The binder covered a patch of helices, strands and loops where nonpolar side chains lay among charged ones. This surface belonged to a YCII-related domain-containing protein from Mycobacteriaceae. All complexes were modeled, and the binding outcomes drawn from them are predictions, not measurements.

Target sequence: MTRYLIECTIDETRLELLAAKRAEHYEFLIAHRDQIVFGGPARAEEGGPPQTMVMVVEVASTQEARRFIADEPYNRSGSFSKVAVRPWSQVIPELTSRSLQTTLESARSAEGGSGE

Starting binder, a 72-residue miniprotein: SSLSPGATPAQRAPEAGLQALIRQLEAELEAARLDRRRSKHLIFVLEVGRREYEATGSAARTLRAIFNHIDV

In silico complex, binder last:
């Protein structure tokens, strides 16, 4: 399983499509809750219009991440002017028992100095 | 200003979308009737929509005004 960043730019000229699909969108989120790490709208400013729907999902492949967003009701309705799907590496919070401190110590040792 | 006798498909889509969102927000308000903070917010959002539509007659502008205050 790999994590994918999905960024969907909202088309401000088609907000009626968002309005019409909002209930279906929330049903989609609930149905796929096990695949969604986090998500929500990003705005240019507090109290301003939503600009980008952002999600991080965990699926088996890039093809599965693209299928996930292809089935999403806002996207199917034509509400987005752009959709980007990229593999995403999580540094924090840590996904394993290995800490940021342990990673730093390893990097310092690799610089060739004596660790005595 | 002069208007065509009937709305075009392009004009009807924003009106239909606005009506769908208003129905959804009204249903959310009824479901939130015992949650003072959520109810107050939804009443505010519906009032924003009513005032904008009253002022402009534009479903598209009304949708933008509402979406300033709700998540997508």
């Amino acid at each position: 399983m790999t994590r994918y960043l999905i960024e969907c730019t909202i088309d401000e000229t088609r907000l009626e499509l968002l309005a019409a699909k909002r209930a279906e969108h929330y049903e989609f989120l609930i149905a796929h809750r096990d695949q969604i790490v986090f998500g929500g709208p990003a705005r240019a400013e507090e109290g301003g219009p939503p600009q980008t729907m952002v999600m991080v999902v965990e699926v088996a492949s890039t093809q599965e991440a693209r299928r996930f967003i292809a089935d999403e009701p806002y996207n199917r309705s034509g509400s987005f002017s752009k959709v980007a799907v990229r593999p995403w590496s999580q540094v924090i919070p840590e996904l394993t028992s290995r800490s940021l401190q342990t990673t730093l110590e390893s990097a310092r040792s690799a610089e060739g100095g004596s660790g005595e | 200003s002069s208007l065509s006798p009937g709305a075009t498909p392009a004009q009807r889509a924003p009106e239909a979308g606005l009506q769908a969102l208003i129905r959804q927000l009204e249903a959310e308000l009824e479901a939130a009737r015992l949650d003072r903070r959520r109810s107050k917010h939804l009443i505010f959002v519906l009032e924003v929509g009513r005032r904008e539509y009253e002022a402009t007659g534009s479903a598209a502008r009304t949708l933008r005004a509402i979406f300033n205050h709700i998540d997508v």

Each mutant was built on and compared with the incumbent, the best design so far. Changes always refer to binder residues.

The first mutant combined Q24Y and E28Y in helix 1, where Q24 had hydrogen-bonded to target R22 and E28 had formed a salt bridge with it. After these changes, the binder was predicted to hold the target far more loosely than the incumbent did. No reliable bound arrangement emerged, perhaps because two bulky rings fitted poorly around the arginine.

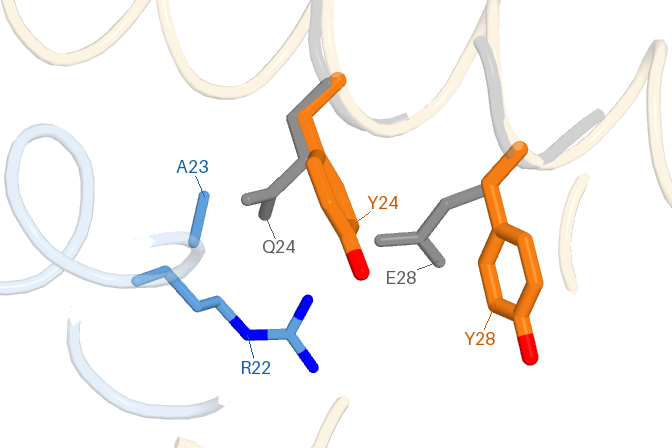
Q24Y and E28Y near target R22 and A23, with old side chains in gray, new ones in orange and target residues in blue. Throughout, dashed lines are the polar contacts of just the one model drawn; the discussion ignores those that don't recur across predictions.

Next came P14A and V72M. P14, in helix 1, had grazed target E16, while the C-terminal V72 had rested against target I10, P41, P50 and Y74. With this pair, predicted binding improved, and the mutant became the incumbent. A14 still only grazed E16, but M72 kept the valine's contacts and also reached target M53 and F80. The longer, flexible side chain probably filled this nonpolar pocket better.

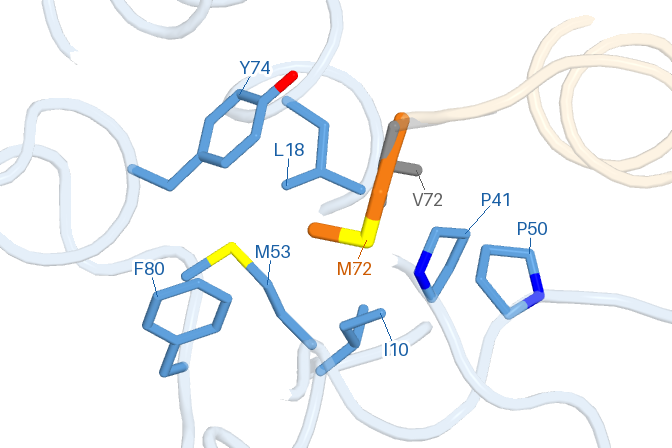
V72M among target I10, L18, P41, P50, M53, Y74 and F80.

L63F and F67H altered helix 3, where L63 had lain against target L15 and E16, and F67 against target L15, L18 and A19. The pair severely compromised predicted affinity. The model could not place the binder with confidence. Histidine may have been too polar for this greasy surface, or phenylalanine too large at 63.

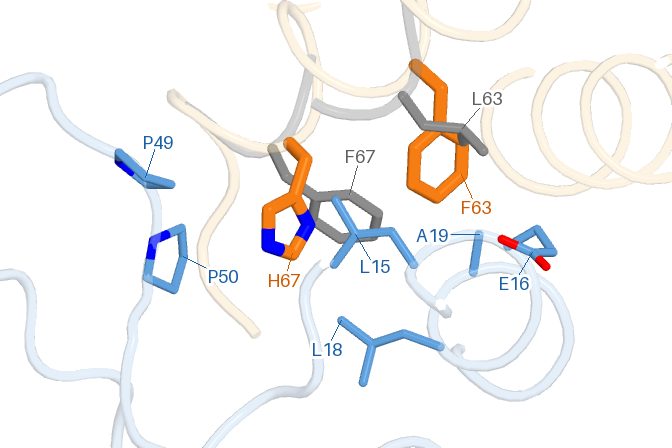
F67H and L63F beside target L15, E16, L18, A19, P49 and P50.

E28D, L63V and R64G shortened the partner of target R22 and both helix 3 residues that flanked target L15 at 63 and 64. This binder was a far weaker predicted hit than the incumbent. D28 made no lasting contact, V63 touched target L15 and A19, G64 scarcely reached L15, and binder F67 lost it. Thinner coverage of that leucine was a plausible cause, along with glycine's tendency to loosen helices.

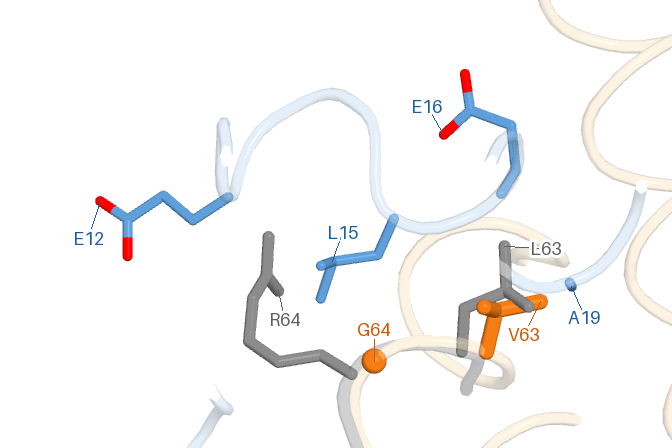
L63V and R64G near target E12, L15, E16 and A19.

L21I replaced a helix 1 contact with target A19, and M72I replaced the methionine in the pocket. After these changes, the binder was expected to hold on about as tightly as the incumbent, which stayed. I21 only brushed target A19 and R22. I72 missed target M53 and F80 but kept I10, P41, P50 and Y74, apparently enough for a serviceable fit.

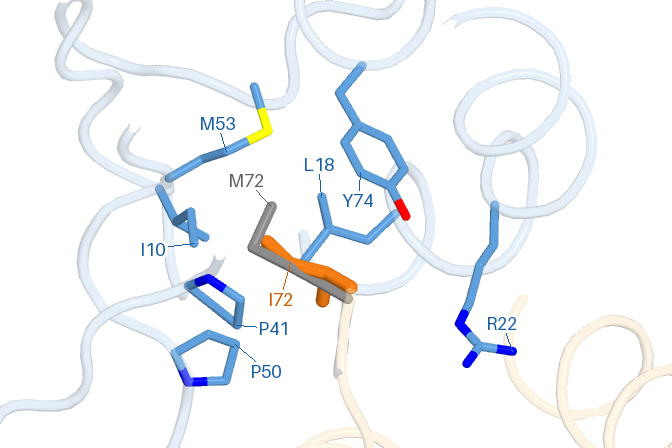
M72I among target I10, L18, R22, P41, P50, M53 and Y74.

A7G, in a loop, and R37E, in helix 2, changed residues with no steady hold on the target, while M72V returned valine to the pocket. With these, computed binding weakened. G7 and E37 made no lasting contacts, and V72 lost target I10, Y74 and F80. Valine again seemed too small, although the other changes may have contributed.

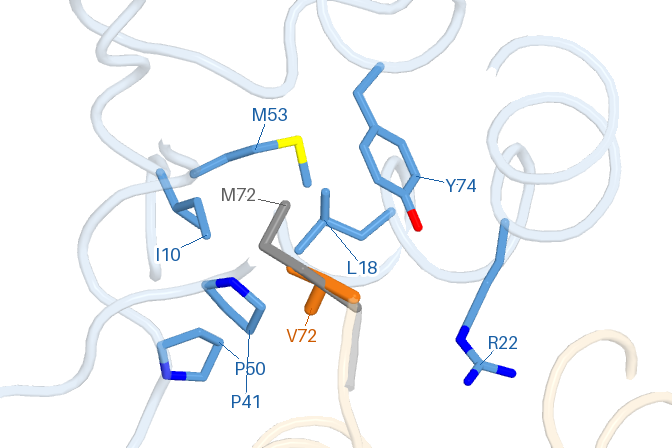
M72V among target I10, L18, R22, P41, P50, M53 and Y74.

Another mutant joined A13E, K40R and M72I. A13, in helix 1, had touched target E16, K40 in helix 2 had been clear of the target, and M72 had filled the pocket. The changes spared predicted affinity, and the incumbent remained. E13 formed a salt bridge with target R14 but sat near the like-charged E16, effects that may have canceled. I72 again kept most pocket contacts.

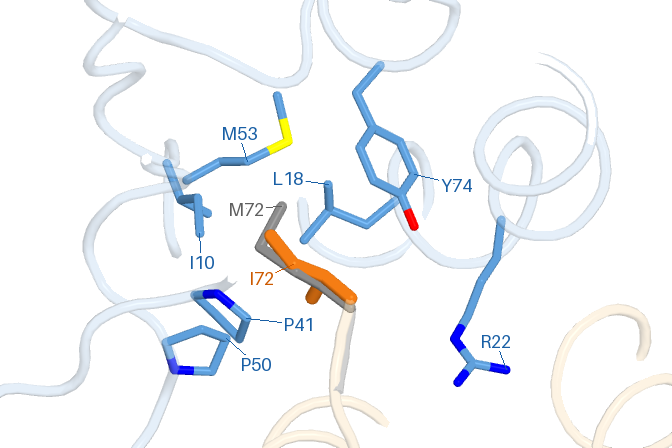
M72I with target I10, L18, R22, P41, P50, M53 and Y74.

Q24I and F67M replaced a hydrogen-bonding partner of target R22 and the ring lying over target L15, L18 and A19. The binder was a far weaker hit in the model. I24 touched R22 without a hydrogen bond. M67 contacted target L18 and P50 but lost L15, A19 and a backbone hydrogen bond to R43. Both replacements of F67 had now accompanied large losses, suggesting that its broad ring mattered, though neither came alone.

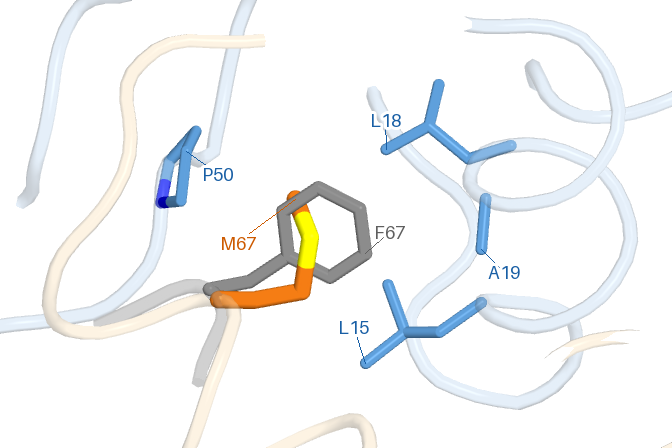
F67M beside target L15, L18, A19 and P50.

G17P, L21M and E28G all fell in helix 1. G17 had skimmed target E16 and A19, L21 had leaned on A19, and E28 had paired with target R22. Afterward, the modeled binder held on more loosely than the incumbent. P17 pressed against target E16, A19 and A20, and M21 kept A19, but the salt bridge vanished and binder L63 slipped off target L15. Proline and glycine may have unsettled the helix.

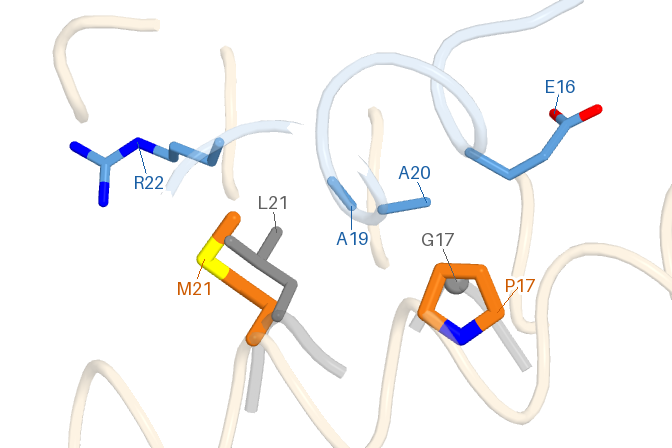
G17P and L21M near target E16, A19, A20 and R22.

H41K changed a helix 2 residue away from the interface, and N68S changed a helix 3 residue that had touched target G47 and G48 and made a backbone hydrogen bond to R43. With these, predicted binding improved, and both were carried forward. K41 stayed clear of the target, S68 kept only G48, and binder R64 gained target P49. A smaller residue may have let the helix settle against this loop, but the contacts gave no clear explanation.

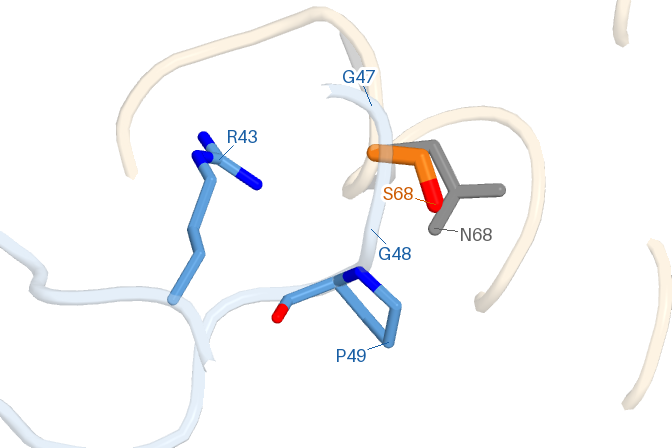
N68S beside target R43, G47, G48 and P49.

E15D in helix 1, L34D in a loop and K40E in helix 2 replaced residues that had no sustained target contact. They sharply compromised predicted affinity. The new residues made no such contact either, so the interface did not explain the loss. Added negative charge or a disturbed binder fold might have been responsible.

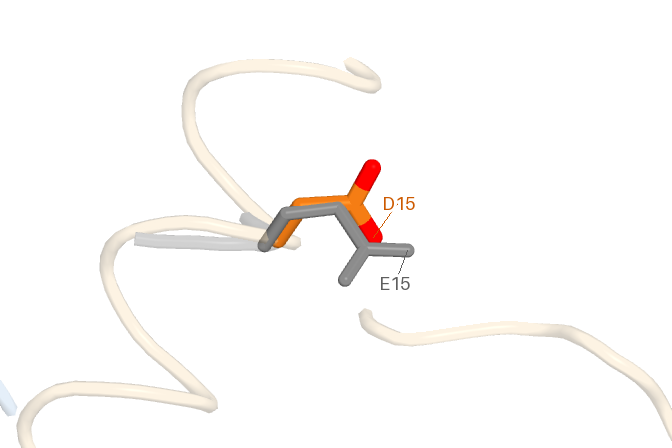
E15D, with no target residue close enough to draw.

A13N and E28S replaced the contact with target E16 and the salt bridge to target R22. This binder was a predicted hit comparable to the incumbent, which was retained. N13 still touched E16, while S28 lost hold of the target. The salt bridge therefore looked dispensable, and its loss alone seemed unlikely to explain the earlier setbacks involving position 28.

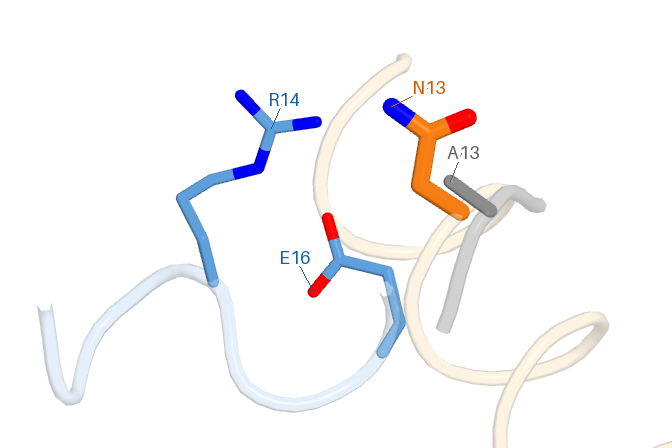
A13N near target R14 and E16.

A14Y, Q24W and S68E enlarged residues that had, respectively, grazed target E16, hydrogen-bonded to the backbone of target A19 and rested on target G48. After these changes, the binder was predicted to hold on far more loosely. No dependable complex was found. Crowding was a reasonable guess, but no single change could be blamed.

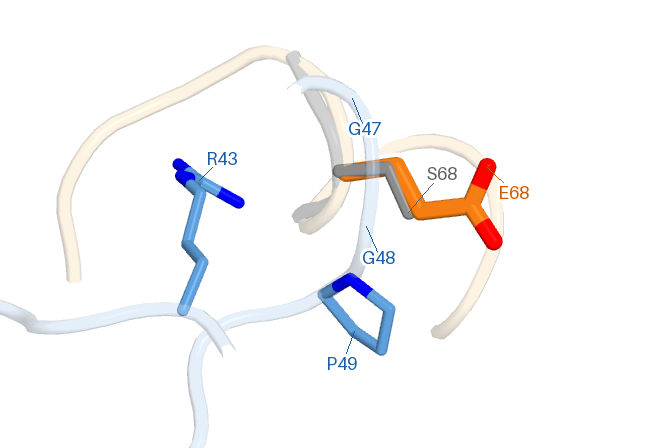
S68E beside target R43, G47, G48 and P49.

D71E and M72F altered the tail. D71 had made a backbone hydrogen bond to target R22, and M72 by then lay against target I10, L18, P41, P50, M53 and Y74. With this pair, modeled binding weakened. E71 kept its bond, but F72 lost L18, M53, Y74 and a backbone hydrogen bond to target Y26. The rigid ring probably matched the pocket less well than methionine.

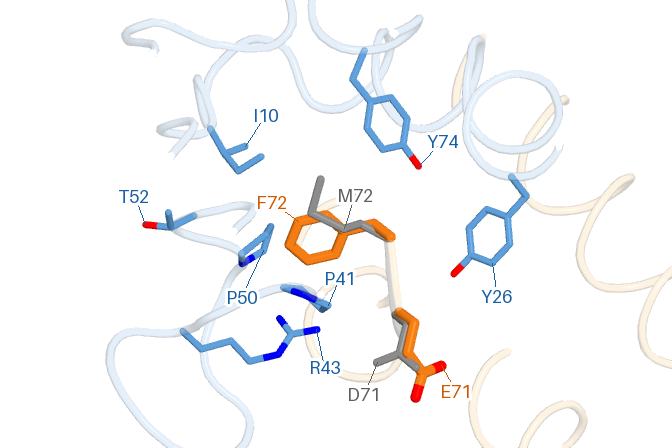
M72F and D71E near target I10, Y26, P41, R43, P50, T52 and Y74.

A13R, A20L and R36P followed. A13 had touched target E16, whereas binder A20 in helix 1 and R36 in helix 2 had made no steady contact. The changes boosted predicted affinity, giving a new incumbent. R13 formed a salt bridge with E16 despite lying near the like-charged target R14, L20 settled on target A20, and P36 stayed off the interface. Either new interaction could have helped.

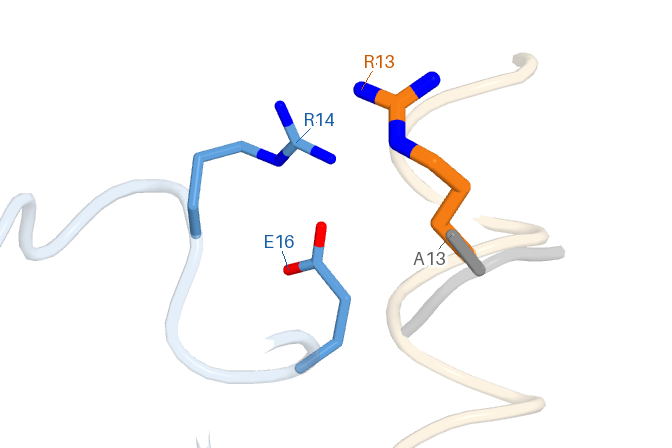
A13R near target R14 and E16.

L25T and E28D in helix 1 came with M72E. L25 had brushed target R22, E28 had paired with it, and M72 had occupied the pocket. The mutant was a far weaker predicted hit than the incumbent. T25 lost contact, while D28 kept the salt bridge. E72 bonded to target R22 and Y74 but gave up the nonpolar packing, which polar bonds apparently could not replace.

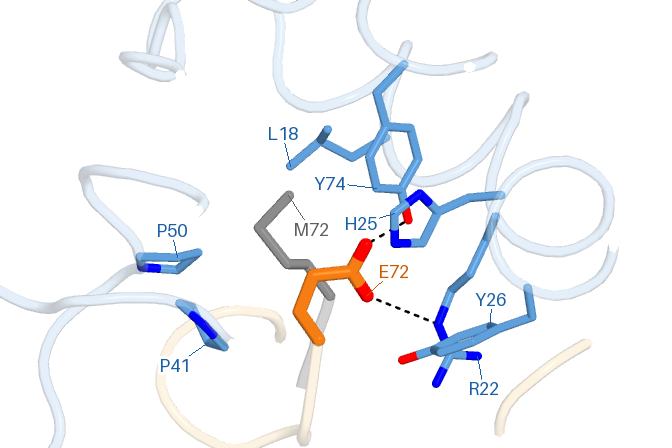
M72E near target L18, R22, H25, Y26, P41, P50 and Y74.

The best design overall carried A13R, P14A, A20L, R36P, H41K, N68S and V72M. Its modeled interface was confident, and it was predicted to bind far better than the starting design.

Final binder: SSLSPGATPAQRRAEAGLQLLIRQLEAELEAARLDPRRSKKLIFVLEVGRREYEATGSAARTLRAIFSHIDM

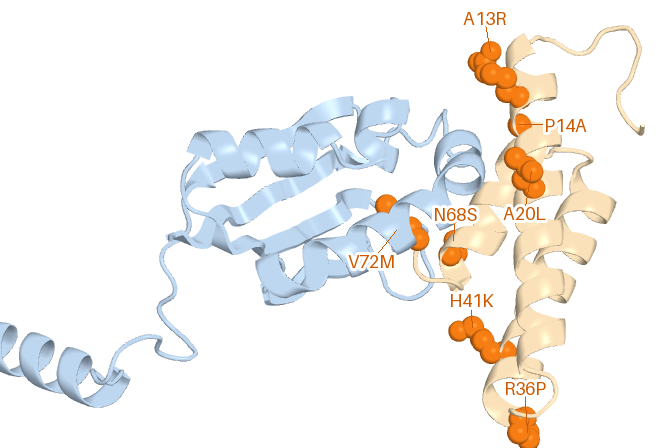
The final complex, with the target in pale blue, the binder in pale orange and side chains that differ from the start as orange spheres.

The predictions favored a binder built around nonpolar contacts. At 72, methionine suited the pocket of target I10, L18, P41, P50, M53 and Y74, and isoleucine was comparable, while mutants with valine, phenylalanine or glutamate fared worse. Helix 3 did best with L63 and R64 over target L15, F67 against target L18 and P50, and a small serine at 68 beside target G48. On helix 1, the favored set included R13 for target E16, leucine at 20 for target A20 and the polar Q24 near target A19 and R22, while the salt bridge from 28 appeared optional.

The predictions argued against aromatic bulk at 24, replacing F67, proline or glycine substitutions within the contacting helices, and a cluster of acidic substitutions away from the interface. Since every mutant combined changes, these preferences remained inferences about individual positions.